# Side-chain replacements in a nanobody against a pufferfish pyrin domain-containing protein

The target was a pyrin domain-containing protein from Takifugu rubripes.

Target sequence: ASPTPPDILLNVLEHLTEDEFDKFKFYLKDPAGMGGFNPINEGQIDKKKRTVIVDLMVKAYKDQGAVEVTQKILEKIPRNDILQNLSAVSSDPEGQFLF

Starting nanobody, numbered sequentially along the chain: QVQLVESGGGLVQPGGSLRLSCAASGFTSNIYVQSWVRQAPGEGFEWVSSIFLGNTTRDGDSAKGRFTTSRDDAKNTLYLQMSNLQPEDTGVYYCATTEFLRGGLLRESWGQGTQVTVSS

Folding the sequences together gives this model.
């Protein structure tokens, strides 16, 4: 079947090293870093694999919320390279890089 | 916004090969998924294949074993190498992309398509 938002999120988490994924899980539990999203309970997160974490985020926040939370956490780790593409070659105003 | 331009379509005989290209430009964020989608005359869209960030691929049933999807990151170009083409592969082949936008939104963009015709 064609890729879904959970498939995309799993691919994103697969780019994280084990240390970065530990940070991802840390921020997912941290109420101060969640920007209005309720943190997922520590007992649900600890020692879980990437597939389980994606499922938990989608259940807690729906597809769009899970993507937004992932974006926020990637900024904090940081892994901004996953969020932004500096290789774009267009000078189109809508194609300008964001920082 | 992403601009997508497909090329490489044409007329081939059954059993023939074609390589389709899709050049992407004008994006402000990473393109998380790029896909090939096709439409036969009078039919709906059929997903052919996708490539994710980091170049992992996923193939639809029609592509498995015959089509190979790849990407040249330096050129921002997606490829579909098609082999052993049959008349049922005839259709317009579209390139589509998915970008992350702020607030957890995903934006899907499509090219104009390139015609593939497999006929004696």
């Amino acid at each position: 079947a064609s890729p879904t938002p959970p498939d995309i999120l799993l691919n994103v988490l697969e780019h994280l090293t084990e240390d970065e994924f530990d940070k991802f899980k840390f921020y997912l539990k941290d109420p101060a870093g969640m920007g209005g999203f309720n943190p997922i309970n520590e007992g649900q997160i600890d020692k879980k694999k990437r597939t389980v974490i994606v499922d938990l985020m989608v259940k807690a926040y729906k597809d769009q919320g899970a993507v937004e939370v992932t974006q926020k956490i990637l900024e904090k780790i940081p892994r901004n390279d996953i969020l932004q593409n500096l290789s774009a070659v267009s000078s189109d105003p809508e194609g300008q890089f964001l920082f | 916004q992403v601009q997508l331009v497909e090329s490489g379509g044409g007329l081939v005989q059954p059993g023939g090969s074609l390589r389709l290209s899709c050049a992407a430009s004008g994006f402000t964020s990473n393109i998380y998924v790029q896909s090939w989608v096709r439409q036969a005359p009078g039919e709906g869209f059929e997903w052919v294949s996708s490539i994710f960030l980091g170049n992992t691929t996923r193939d639809g049933d029609s592509a498995k074993g015959r089509f190979t999807t790849s990407r040249d990151d330096a050129k921002n170009t997606l490829y579909l190498q098609m082999s052993n083409l049959q008349p049922e592969d005839t259709g317009v082949y579209y390139c589509a992309t998915t970008e992350f936008l702020r607030g957890g939104l995903l934006r899907e963009s499509w090219g104009q398509g390139t015609q593939v015709t497999v006929s004696s």

All structures and binding outcomes here came from computational prediction, and none was measured.

## T28Q and F52K

The variant pairing T28Q in CDR1 with F52K in CDR2 ranked far below the starting design, which remained the baseline. Originally, T28 lay against target G95 and Q96, while the F52 ring covered target P3, D7, I8 and N11. The variant could not be placed reliably on the target. Lysine may have been a poor substitute for a flat, nonpolar ring, but the two effects could not be separated.

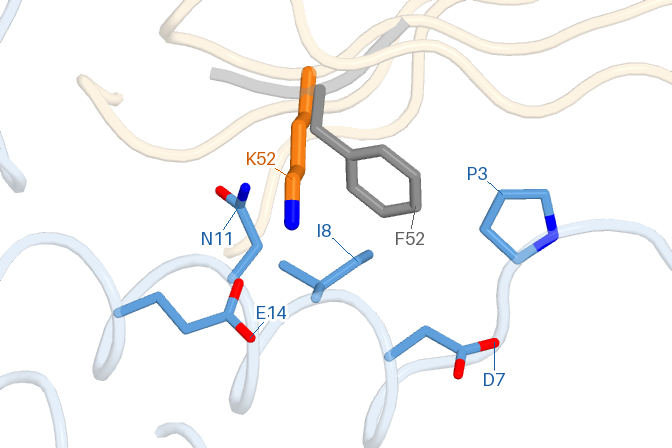
F52K overlaid on the earlier pose near target P3, D7, I8 and N11, with the old side chain gray, the new one orange and target residues blue. Dashes in these pictures mark polar contacts in a single prediction; a bond that most other predictions lack is treated as absent in the text.

## T98R and G104P

Predicted affinity fell sharply with T98R and G104P, both in CDR3. In the baseline, T98 only grazed target I8, and the G104 backbone hydrogen-bonded to target Q71. No dependable pose emerged for the variant. Proline restricts the backbone and lacks an amide hydrogen, while arginine needs much more room than threonine, so either could have disturbed the loop.

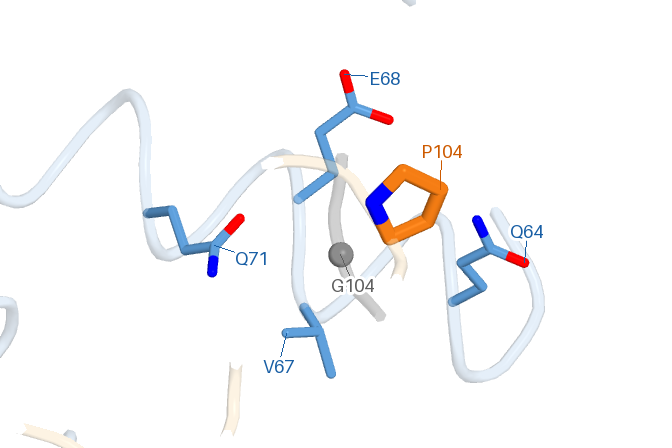
G104P laid onto the earlier pose, with target Q64, V67, E68 and Q71.

## F52E

On its own, the CDR2 replacement F52E was predicted to weaken binding severely. The binding mode became uncertain once the ring over target P3, D7, I8 and N11 was gone. Glutamate probably failed to cover the nonpolar proline and isoleucine, and it would also have put negative charge near target D7.

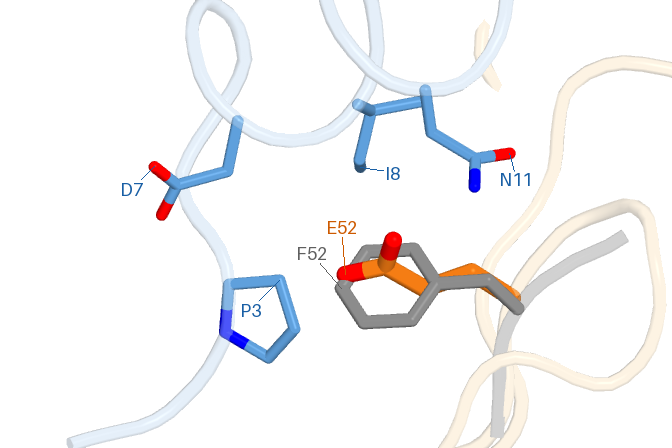
F52E with target P3, D7, I8 and N11.

## N30F and L105R

Combining N30F in CDR1 with L105R in CDR3 gave a variant that scored far below the baseline. N30 had hydrogen-bonded to the backbone of target D81, I82, Q84 and N85, where a helix gives way to a loop. Phenylalanine, which has no polar side-chain atoms, merely rested against I82 and N85.

L105 had packed against target Q64, whereas arginine only brushed target Q64 and E94. The nanobody shifted, and its Y32 lost a hydrogen bond to the target I82 backbone. The missing polar bonds were a plausible cause, although L105R may have contributed.

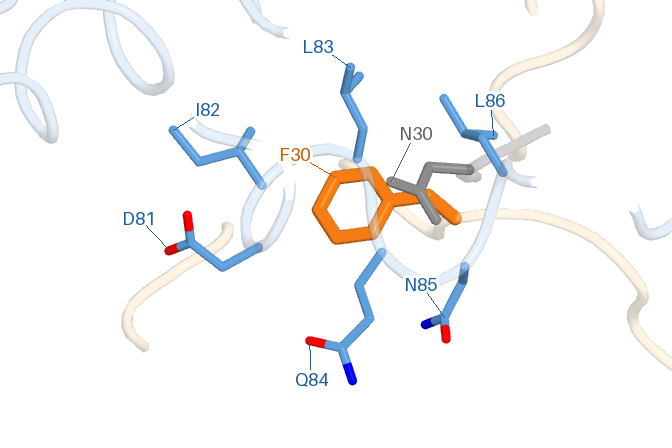
N30F beside the target segment from D81 to L86.

## Y32M and G103E

With Y32M in CDR1 and G103E in CDR3, the design ranked better. Y32 had packed against target I8 and V12 and hydrogen-bonded to the target I82 backbone, and methionine kept only the I8 contact. E103 preserved the backbone hydrogen bond that glycine had made to target Q64.

Elsewhere, nanobody L53 gained packing against target I82, and nanobody F100 against target L83. Flexible methionine may have let these nonpolar groups settle together, but neither replacement was tested alone. Both were carried into the new baseline.

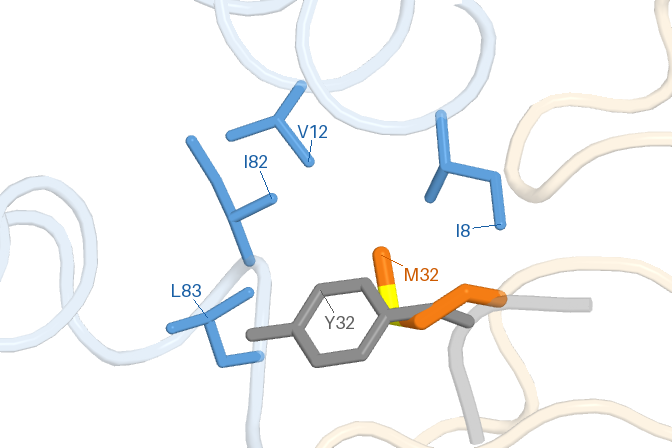
Y32M with target I8, V12, I82 and L83.

## N30F

Introduced alone into the updated baseline, N30F caused a large drop in predicted affinity. The CDR1 asparagine had hydrogen-bonded to the backbone of target D81, I82 and N85, and its own backbone had bonded to that of target L83. Phenylalanine retained the packing against target L83 and Q84 but none of these bonds. This suggested that the site needed a hydrogen-bonding partner more than additional greasy surface.

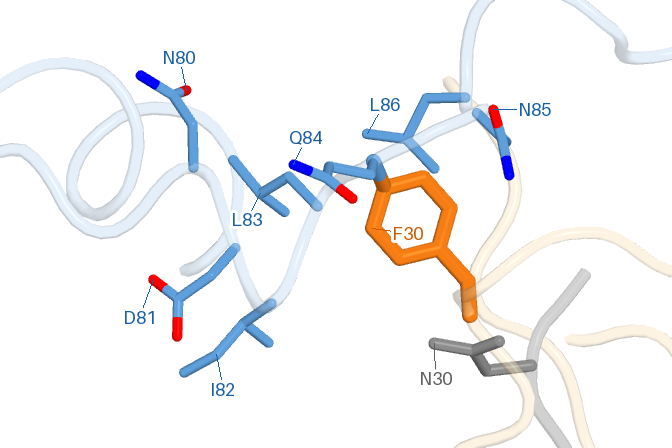
N30F alongside target residues N80 to L86.

## F52Y and G54R

The CDR2 replacements F52Y and G54R together ranked far worse than the baseline. F52 had sat on target P3, D7, I8 and N11, and G54 had been at the edge of contact with target H15. The new arrangement was too uncertain to interpret. Tyrosine's hydroxyl might have been hard to accommodate, or arginine might have strained a turn that suited glycine.

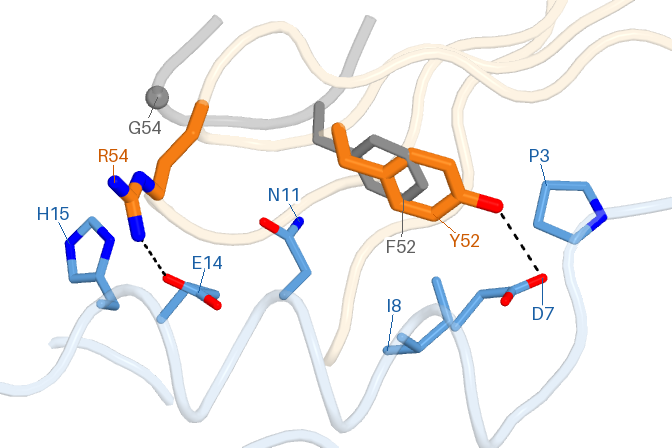
F52Y and G54R with target P3, D7, I8, N11, E14 and H15.

## G104N

G104N, in CDR3, was predicted to weaken binding greatly. Glycine's backbone hydrogen bond to target Q71 disappeared, and asparagine leaned on target Q64 in a shifted pose. Nanobody E103 and L105 lost their contacts with Q64, and nanobody F52 came away from target I8. New packing between nanobody R58 and target D7 did not compensate. The loop probably depended on glycine's small size or backbone freedom to lie against the target helix.

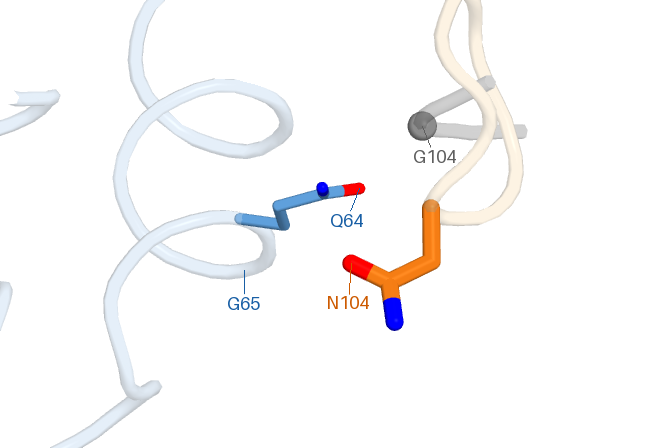
G104N near target Q64 and G65, with the old binder laid onto the new pose.

## S29Y and F100H

A variant carrying S29Y in CDR1 and F100H in CDR3 scored well below the baseline. Position 29 stayed peripheral, trading a faint contact with target L83 for faint ones with target N85 and L86. F100 had packed against the hydrophobic target residues I8, L9, V67 and L83, whereas histidine reached only V67 and Q71.

The pose moved. Nanobody N30 gained a hydrogen bond to the target L83 backbone, but T98 left target I8, and L101 and G104 lost their backbone bonds to target Q71. A smaller, more polar ring likely suited this patch poorly, though S29Y could not be excluded as a cause.

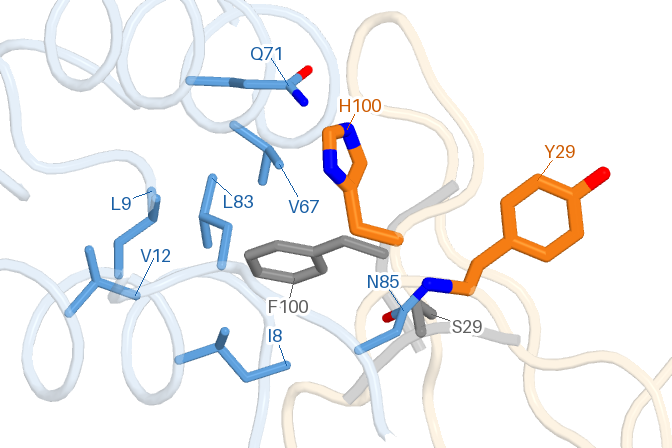
F100H and S29Y with target I8, L9, V12, V67, Q71, L83 and N85.

## L101H and G104S

Predicted affinity dropped steeply when CDR3 received L101H and G104S. Both original residues had hydrogen-bonded to target Q71 through their backbones. Afterward, H101 merely skimmed Q71, and S104 skimmed target Q64. Nanobody F100 also lost target I8 and E103 lost its bond to Q64, although R58 gained packing on target D7. The result fitted a need for glycine at 104, with histidine's share unresolved.

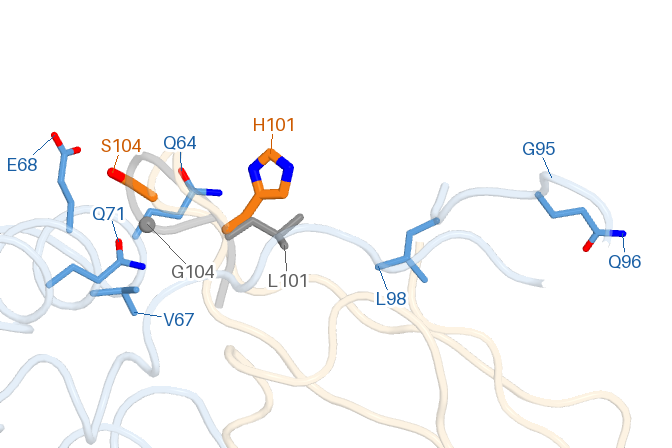
G104S and L101H with target residues including Q64, V67, E68 and Q71.

## N30D and R107E

N30D in CDR1, together with R107E in CDR3, ranked much worse. In a displaced pose, aspartate still packed against target L83 and Q84 and bonded to the Q84 backbone, but asparagine's hydrogen bonds to target D81, I82, L83 and N85 were gone. R107 had hardly reached target G95, and glutamate made no lasting contact.

Aspartate resembles asparagine in shape, but its charged side chain cannot donate hydrogen bonds to backbone carbonyls. That offered a likely explanation, although the charge reversal at 107 may also have mattered.

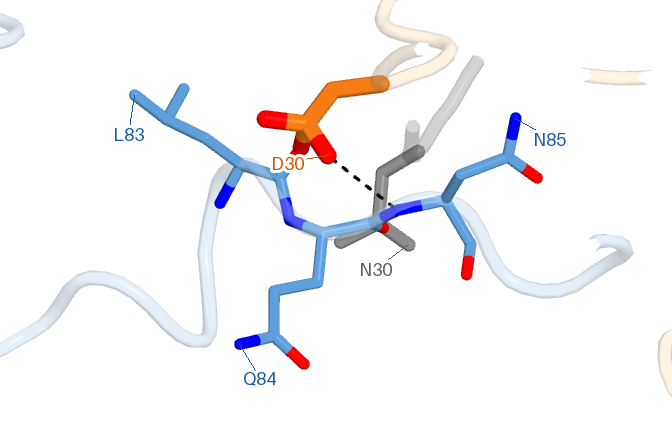
N30D near target L83, Q84 and N85, with the old binder overlaid on the new pose.

## L106I

The CDR3 replacement L106I was predicted to strengthen binding. Leucine had packed against target P5, and isoleucine reached both P5 and target V67. Its branch lies closer to the backbone, which may have given a better fit between these nonpolar residues. The gain came even though nanobody F100 lost its packing on target L83, as did L105 on target Q64. I106 joined M32 and E103 in the baseline.

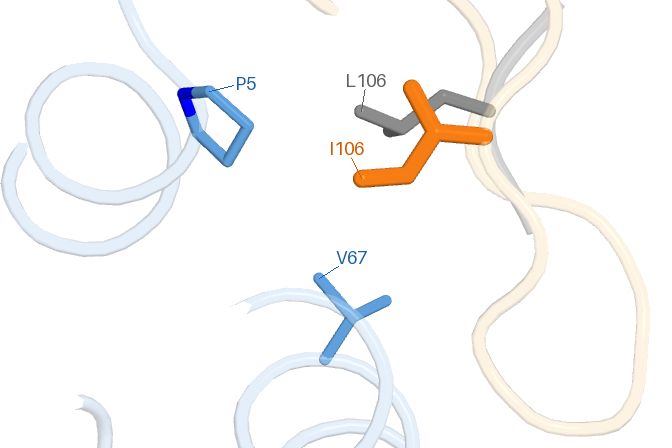
L106I with target P5 and V67.

## R102S

Predicted affinity stayed about level with R102S in CDR3. Arginine and serine each made only marginal contact with target Q71, so the long, charged side chain apparently contributed little. The baseline kept R102.

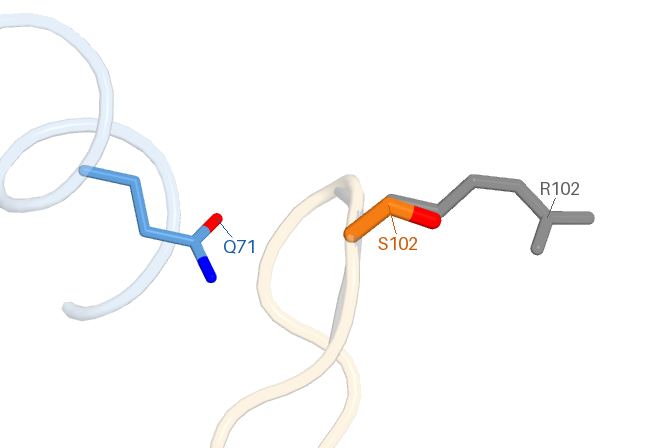
R102S near target Q71.

## G54Y and I106D

The variant with G54Y in CDR2 and I106D in CDR3 scored far below the baseline. G54 had only just reached target H15, while I106 had rested on target P5 and V67. The prediction did not settle on a trustworthy pose. Aspartate would have placed charge against a nonpolar patch, and tyrosine would have added bulk where there had been no side chain. Either could have been responsible.

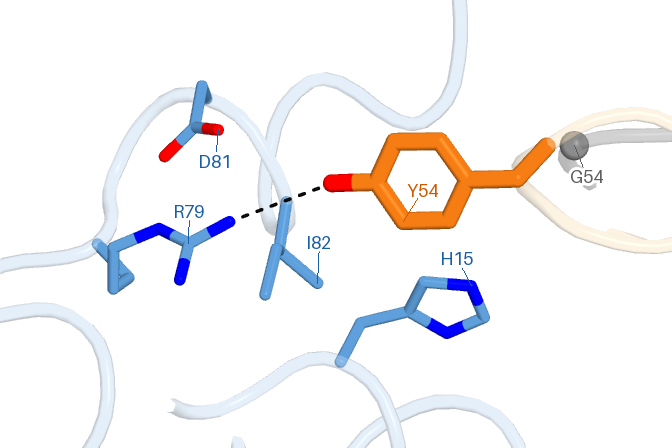
G54Y with target H15, R79, D81 and I82.

## R58V

R58V, in CDR2, ranked about even with the baseline. Arginine had formed a salt bridge with target D7, whereas valine had no consistent contact with the target. Exposed salt bridges often contribute little because water competes for both charges, which may explain the tolerance. The replacement was not carried forward.

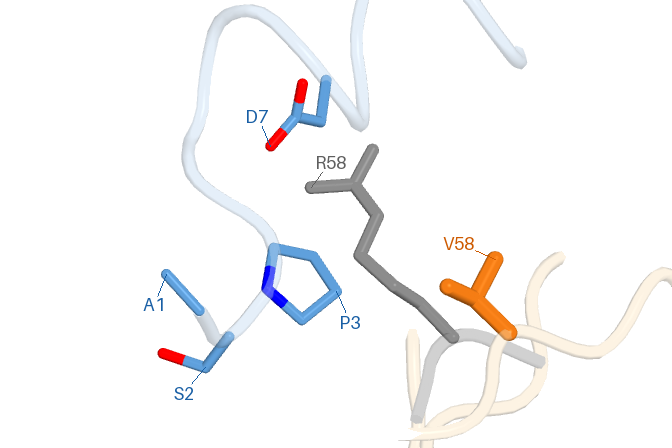
R58V with target A1, S2, P3 and D7.

## F52W

Enlarging the CDR2 ring with F52W lowered predicted affinity markedly. Tryptophan packed against the same target residues as phenylalanine, P3, D7, I8 and N11, but the nanobody changed position. Its L53 gained a backbone hydrogen bond to target H15, while its N30 lost bonds to the backbone of target D81, I82 and L83. The larger ring appeared to preserve local packing at the expense of CDR1's alignment.

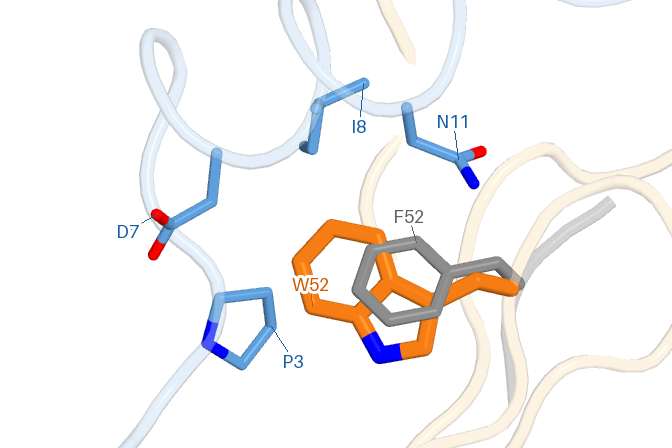
F52W with target P3, D7, I8 and N11, showing the old binder laid onto the new pose.

## S29N and E103V

Together, S29N in CDR1 and E103V in CDR3 were predicted to weaken binding substantially. S29 had lightly touched target L83, Q84 and N85, and asparagine grazed only N85. E103's backbone hydrogen bond to target Q64 gave way to glancing contacts between valine and target Q64, E68 and Q71. Both glycine and glutamate had supported that bond, so valine's branching may have altered the loop. The contacts did not establish which replacement caused the drop.

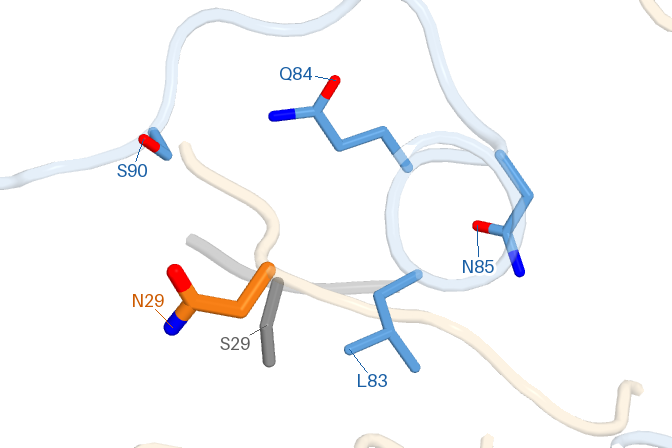
S29N with target L83, Q84, N85 and S90.

## F52I and G104N

Pairing F52I in CDR2 with G104N in CDR3 produced a far worse ranking. The baseline had used F52 to cover target P3, D7, I8 and N11, and the G104 backbone to bond to target Q71. No reliable complex was predicted for the variant. G104N alone had already fared badly in an earlier baseline, so this result said little about isoleucine itself.

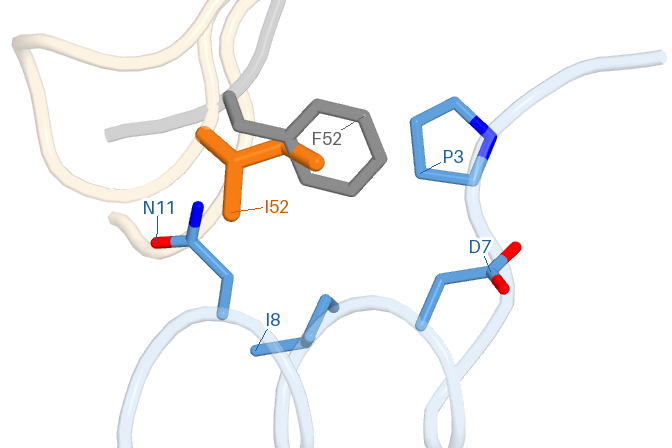
F52I with target P3, D7, I8 and N11.

## The resulting design

The best design carried Y32M, G103E and L106I. It ranked better than the starting nanobody, and its interface was predicted with confidence.

Final sequence: QVQLVESGGGLVQPGGSLRLSCAASGFTSNIMVQSWVRQAPGEGFEWVSSIFLGNTTRDGDSAKGRFTTSRDDAKNTLYLQMSNLQPEDTGVYYCATTEFLREGLIRESWGQGTQVTVSS

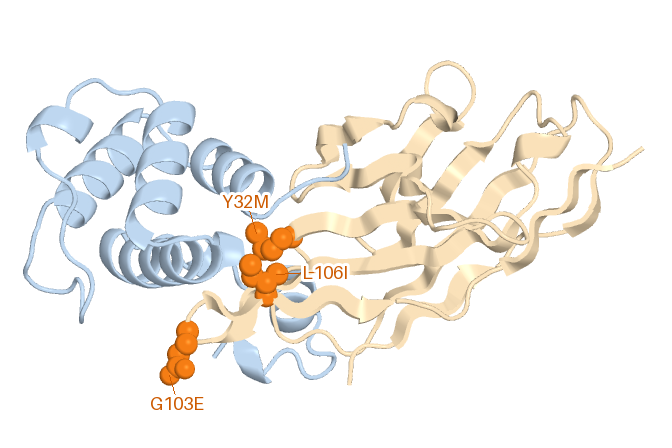
The whole final complex, with the target pale blue, the nanobody pale orange and the side chains that differ from the start as orange spheres.

## What this target wants from a binder

The predictions favored closely fitted nonpolar side chains over the target's N-terminal region and the neighboring helical surface. Nanobody F52 covered target P3, D7, I8 and N11, and F100 covered target I8, L9 and V67. Phenylalanine was preferred at both positions, with the clearest evidence at 52, where glutamate and tryptophan each fared badly alone. Isoleucine at 106 suited target P5 and V67 better than leucine. M32, against target I8 and L83, was favored in combination with E103. Nanobody V33, W47 and S50 also packed around target P3 but were never varied.

The favored polar contacts relied heavily on backbone geometry. Asparagine at nanobody position 30 offered a small, neutral amide to the target backbone from D81 to N85. In CDR3, the backbones of L101 and G104 bonded to target Q71, and that of E103 to target Q64. Every variant that replaced N30 or G104 ranked far worse.

The predictions therefore argued against charge on the nonpolar patches, a larger ring at 52, loss of the amide at 30 and any of the tested side chains at 104. Nanobody positions 58 and 102 looked more permissive, each giving up arginine with little change in predicted affinity.